Variants of a minibinder against a bacterial FHA domain-containing protein

The target is a bacterial FHA domain-containing protein: MRCTSCGSENGSNAKFCSQCGTPLNFESTATMQLDVSDTSDRLLRPIDAATVDALPSGNGMLVVQRGPGAGQRFLLDEDLVTVGRHPESNIFLDDVTVSRRHAEFRRTEDTFAVSDAGSLNGTYVNRDRIDRVLLKDGDEVQIGKFKLVFYSGHGDQ

The starting minibinder is: RHMTEDQRQDVIDQIRYALREFERYGYFPDEEIPRNIRNFLRRNGYPTEGFLSEEYFRYLERLIRQ

This is the structural model for those sequences.
Amino acid sequence: MRCTSCGSENGSNAKFCSQCGTPLNFESTATMQLDVSDTSDRLLRPIDAATVDALPSGNGMLVVQRGPGAGQRFLLDEDLVTVGRHPESNIFLDDVTVSRRHAEFRRTEDTFAVSDAGSLNGTYVNRDRIDRVLLKDGDEVQIGKFKLVFYSGHGDQ
Amino acid sequence: RHMTEDQRQDVIDQIRYALREFERYGYFPDEEIPRNIRNFLRRNGYPTEGFLSEEYFRYLERLIRQ
Repeated sequence: MRCTSCGSENGSNAKFCSQCGTPLNFESTATMQLDVSDTSDRLLRPIDAATVDALPSGNGMLVVQRGPGAGQRFLLDEDLVTVGRHPESNIFLDDVTVSRRHAEFRRTEDTFAVSDAGSLNGTYVNRDRIDRVLLKDGDEVQIGKFKLVFYSGHGDQ
Repeated sequence: RHMTEDQRQDVIDQIRYALREFERYGYFPDEEIPRNIRNFLRRNGYPTEGFLSEEYFRYLERLIRQ
């Protein structure tokens, strides 16, 4: 492979020219300027991405920021969404730091209120232990070792 | 005043996890876990006067399983 910048011969699997350092015919790391977490092209379906962009007013979404399943999204489109390690939870978080019945998200006004359901380790919003609070767009919710970010809907619905 | 069945099992699971970590490391590597167990049990009427030691948690596990 001949470098287009300096004309030096390089191996067919070389990523940079050995003479001038010019990048050679490799997939650019700059193509990932769009930071839709690590899951955008393999794990996210087009409908999931459209759902994030078009959340109706009165609906919300939780995105796992850290922990198992980072980048996973949960839609809040019902009046009550339960979270816990119990198999019947609407959002199932499988870790010993999560109580079987840990927290509940309840539609309240134009957003959701999160309530602790008697959990062992507590429920935290923006690092404060809470019993019940109304969520704002971008609030961080911690349930056991899972850190989630809440996004509220702003669509025309 | 007593814990629900789910809460009881959650406490047992968390105690067992903490004790496994103690056996592995010789101490509790995440100090919040034993503290949260003690505080939760206190709120639910269980005795919590002991130090957060391995022996104390083995005692608590036996007590709660009854």

All structures here are computed, and each mutation's effect is inferred from the predicted interface rather than measured.

We begin with Q9I, and predicted binding worsens. In binder helix 1, either side chain rests against target R100, but the binder shifts: its D10 and D13 lose their salt bridges to R100, and its Q14 loses a hydrogen bond to target N121. A new bridge from binder D6 to R100 apparently cannot compensate.

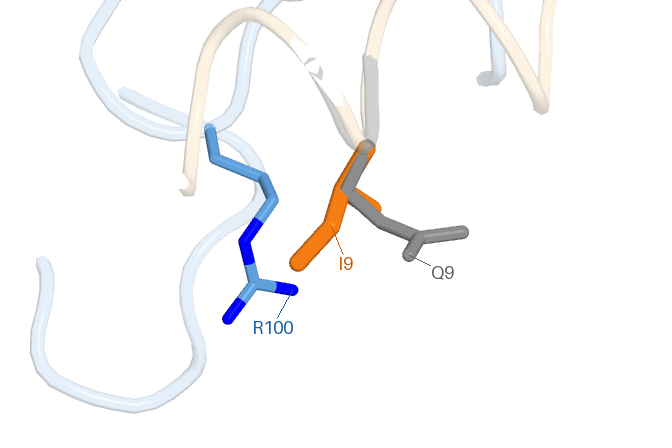
Q9I beside target R100, with the old side chain gray, the new one orange and the target blue. Here and below, any dashes link polar atoms that lie close in one sampled model; only those that persist from model to model count as bonds in the text.

Next is Y17R, in helix 1, and modelled affinity falls. Arginine still touches target V96, but probably suits that nonpolar side chain less well than an aromatic ring does. Binder Q14 also lets go of target N121.

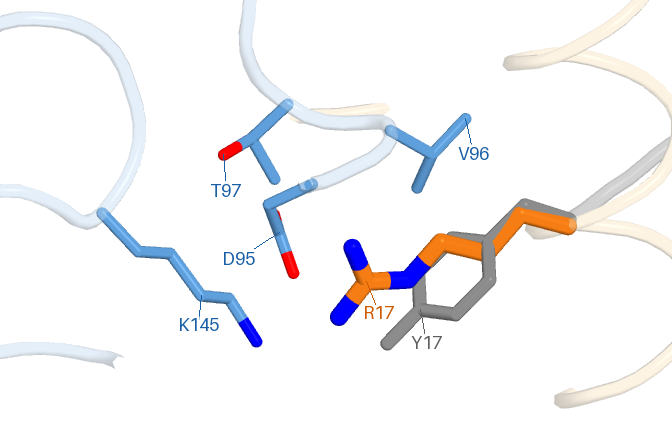
Y17R with target D95, V96, T97 and K145.

Q7S+Q14E is expected to leave the binder far less able to bind. These helix 1 glutamines hydrogen-bond to the target, Q7 to the G118 backbone and Q14 to N121 and the V96 backbone. The variant cannot be placed reliably, and neither mutation can be blamed alone.

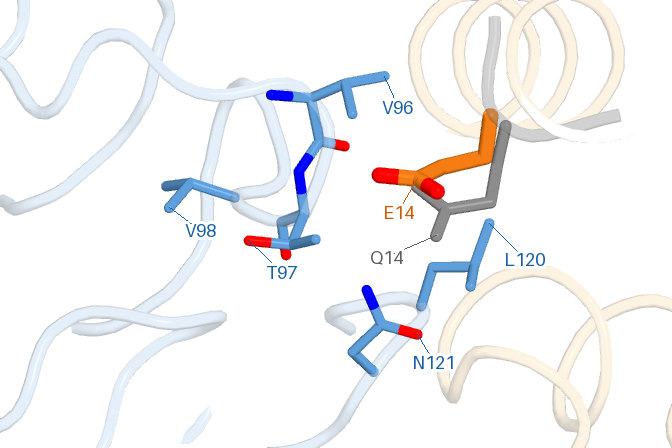
Q14E overlaid on the earlier pose, near target V96, L120 and N121.

Q7L weakens predicted binding. Leucine cannot make glutamine's hydrogen bond to the target G118 backbone and only grazes G118 and L120, while binder F40 loses touch with target S119. The polar contact seems worth more than added hydrophobic surface.

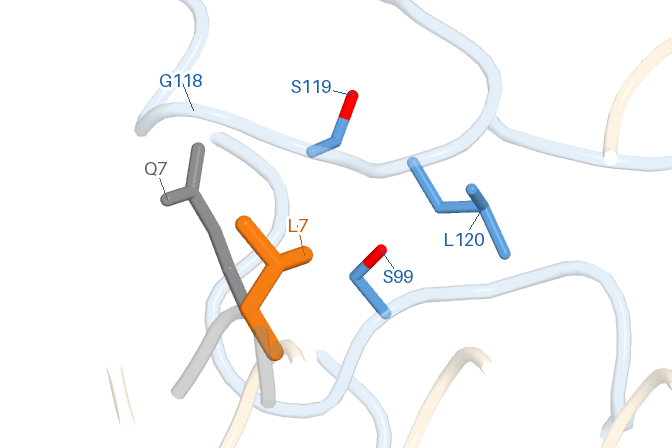
Q7L with target S99, G118, S119 and L120.

The Q14N variant is predicted to outperform the best design so far, and is carried forward. The shorter amide keeps the hydrogen bond to the target V96 backbone and the packing against L120. The pose adjusts, dropping the bond to target N121 and binder V11's contact with L120. Asparagine may seat the helix better, though the contacts alone don't explain the gain.

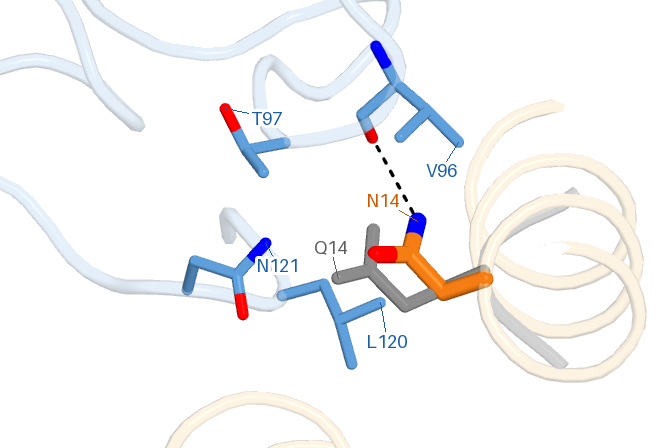
Q14N with target V96, T97, L120 and N121.

With D10R+Y27R, computed binding worsens sharply. Binder D10, in helix 1, forms salt bridges with target R85 and R100, whereas Y27, in a binder loop, has no stable partner. No dependable pose emerges. Placing arginine among arginines is the likely problem, but this step cannot separate the mutations.

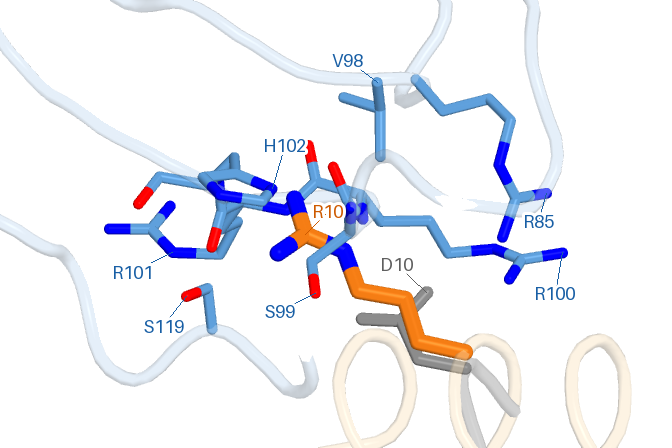
D10R overlaid on the earlier pose, near target R85, S99, R100 and R101.

For D10A, predicted affinity drops steeply, again without a trustworthy pose. Alanine brings no repulsion, so simply removing the carboxylate, with its salt bridges and its hydrogen bond to the target R100 backbone, appears enough to undo the interface.

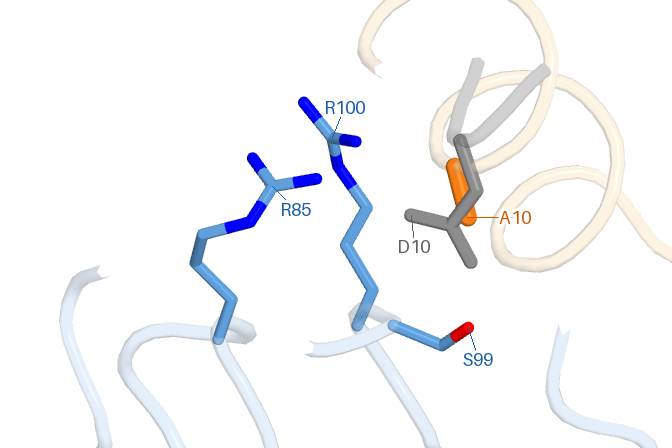
D10A overlaid on the earlier pose, with target R85, S99 and R100.

R24K is expected to leave the binder about as able to bind as before. The pose moves, but this helix 1 position keeps its charge and has no lasting target contact either way. R24 stays.

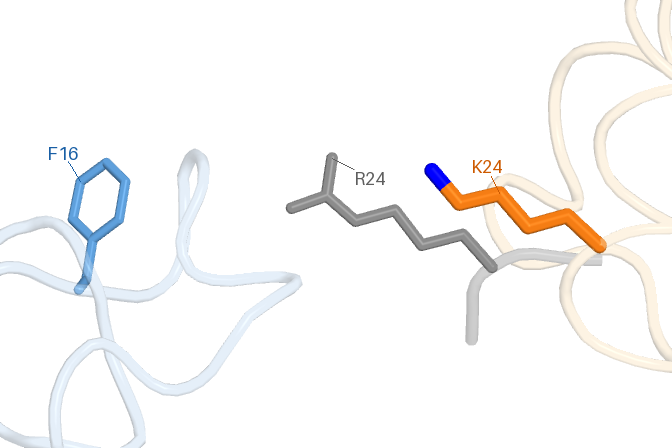
R24K with target F16.

R8I strengthens modelled binding and joins Q14N in the best design so far. Neither residue at this helix 1 position steadily touches the target, but the binder resettles and its I37, in helix 2, now meets target L120. The benefit looks indirect, perhaps through that packing or through less positive charge near an arginine-rich site.

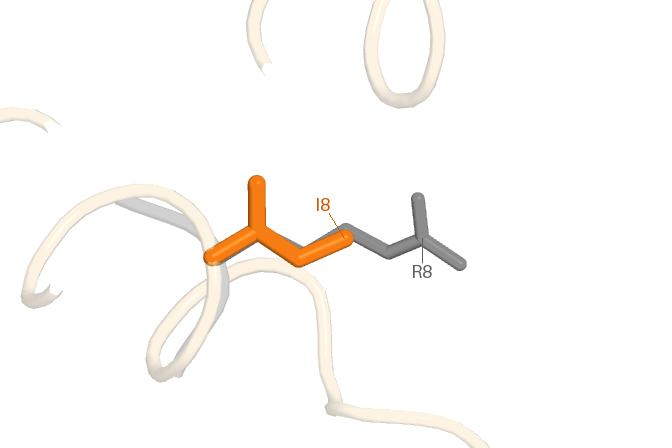
R8I, with no target residue near enough to draw.

E31P+N44H surpasses the best design so far in predicted binding, and both mutations are kept. The pose changes, yet neither helix 2 position engages the target consistently, before or after, so contacts offer no explanation. Proline often suits the start of a helix, but either mutation could be responsible.

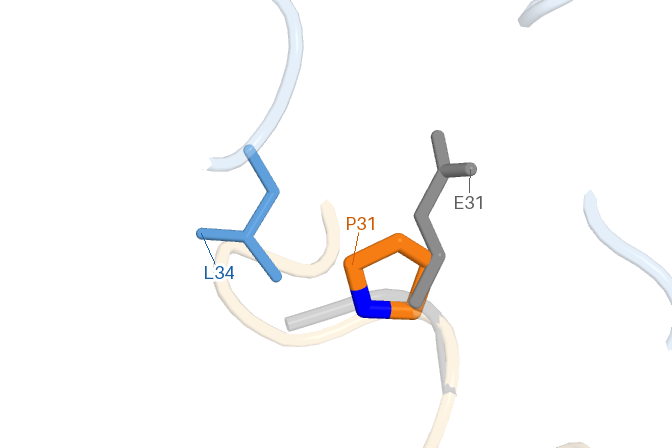
E31P with target L34.

When we turn to F22D, predicted binding declines. Neither residue at this helix 1 position holds on to the target. In the shifted pose, binder P34 reaches target F16 and G21, and binder F51 makes a backbone hydrogen bond with target S18. Those additions evidently fall short, possibly because aspartate disturbs the binder's own packing.

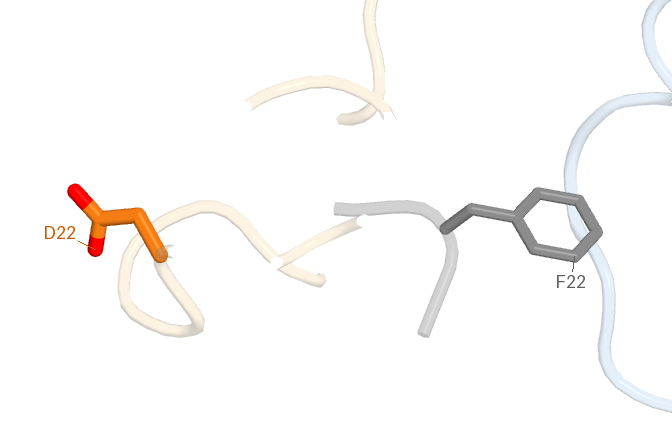
F22D, with no target residue within drawing distance.

Next comes D10S, and computed affinity is much lower. Serine preserves the contact with target S99 and the hydrogen bond to the R100 backbone, but cannot form salt bridges with R85 and R100. Binder D13 also loses its bridge to R100, although D6 gains one. This suggests that position 10 needs the charge itself.

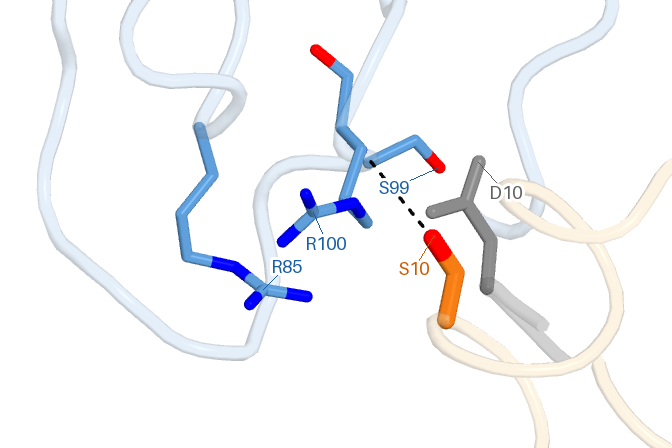
D10S with target R85, S99 and R100.

The F22Y variant is expected to bind about as well as the best design so far. Tyrosine retains the aromatic ring and adds a contact with target F16, to no clear advantage, so phenylalanine remains.

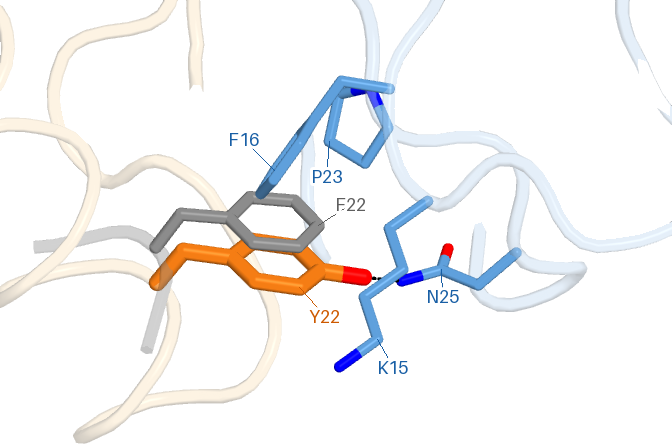
F22Y with target K15, F16, P23 and N25.

F22I+L52F weakens predicted binding. Neither the helix 1 position nor loop position 52 has a steady target partner in either design. The pose moves, perhaps because the binder repacks internally, and the cost cannot be assigned to one mutation.

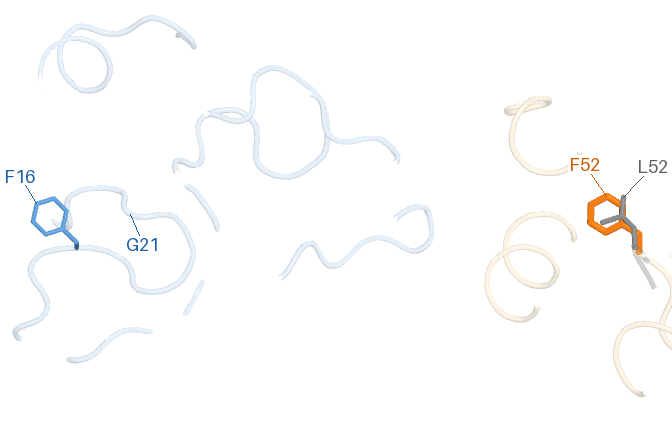
L52F with target F16 and G21.

The D30V variant falls far behind the best design so far in modelled binding and has no reliable placement. Binder D30 makes no persistent target contact, so the cause is unclear. It sits in the loop just before helix 2, where aspartate could cap the helix and valine could not.

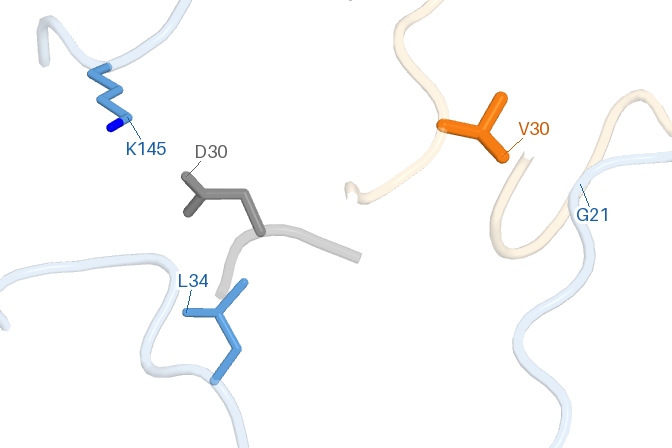
D30V overlaid on the earlier pose, with target G21, L34 and K145.

In the I37V step, predicted binding worsens. Valine still reaches target L120 from helix 2, but the binder shifts and its V11 comes away from that leucine. Isoleucine's extra carbon probably helps fill this small hydrophobic cluster.

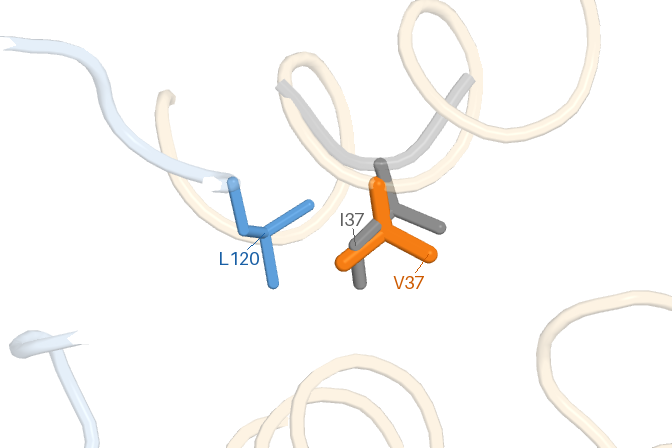
I37V with target L120.

For E49N, computed affinity decreases. This binder loop position has no regular target contact with either side chain. The pose changes and binder V11 again parts from target L120, suggesting an indirect effect.

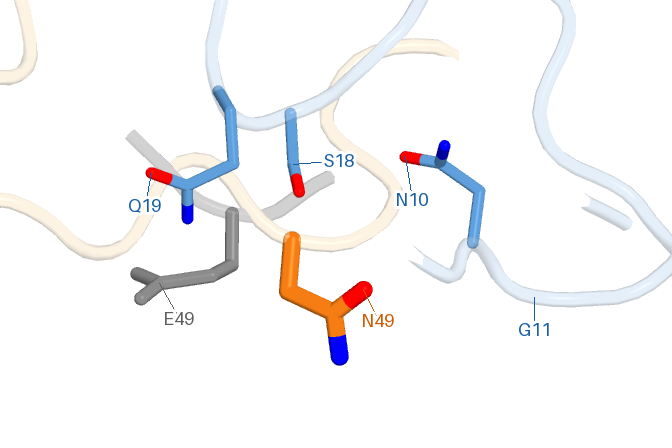
E49N with target N10, G11, S18 and Q19.

D10V is predicted to leave the binder much less able to bind. Valine lies against target S99 and L120 but gives up aspartate's salt bridges and backbone hydrogen bond. As the pose shifts, binder D13 loses target R100 and binder V11 loses L120. Nonpolar packing seems a poor substitute for the carboxylate.

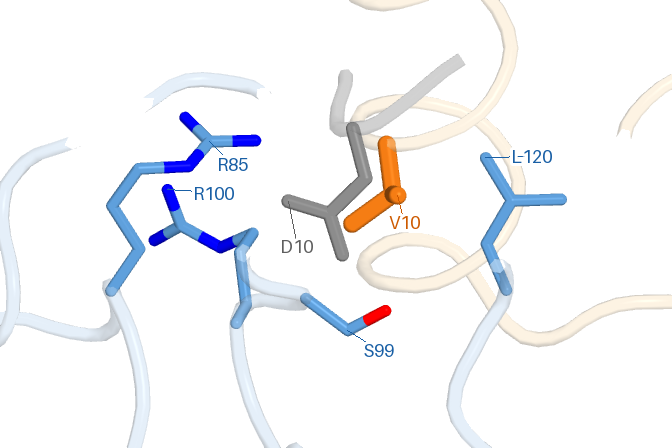
D10V with target R85, S99, R100 and L120.

The best design overall carries R8I+Q14N+E31P+N44H. It is predicted to bind far better than the start, with a confidently modelled interface, and its sequence is: RHMTEDQIQDVIDNIRYALREFERYGYFPDPEIPRNIRNFLRRHGYPTEGFLSEEYFRYLERLIRQ

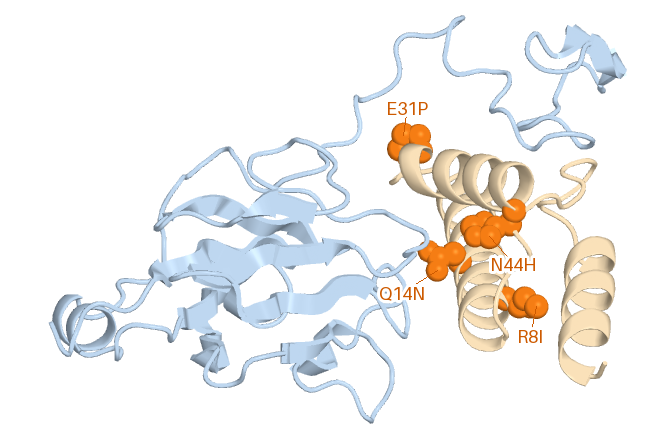
The final complex, with the target pale blue, the binder pale orange and the side chains changed by R8I+Q14N+E31P+N44H as orange spheres.

The predictions favor a binder that offers acidic side chains to the target's loop arginines. Binder D10 is central, pairing with target R85 and R100 and accepting a hydrogen bond from the R100 backbone. Binder D13 joins it at those arginines, D6 pairs with target R101, and Q9 lies against R100. Amides supply further hydrogen bonds: binder Q7 to the target G118 backbone, N36 to target N121, and N14, preferred over glutamine, to the target V96 backbone and, in the final model, N121. Nonpolar surfaces complete the interface, with binder Y17 on target V96 and binder V11, I37 and F40 around target L120.

Away from the interface, the predictions favor binder I8, the P31 and H44 pair, an aromatic residue at 22, and keeping D30 and E49. They argue against replacing D10, putting aliphatic residues at 7 or 9 or arginine at 17, shortening I37, and assuming that a position without target contacts is free to change.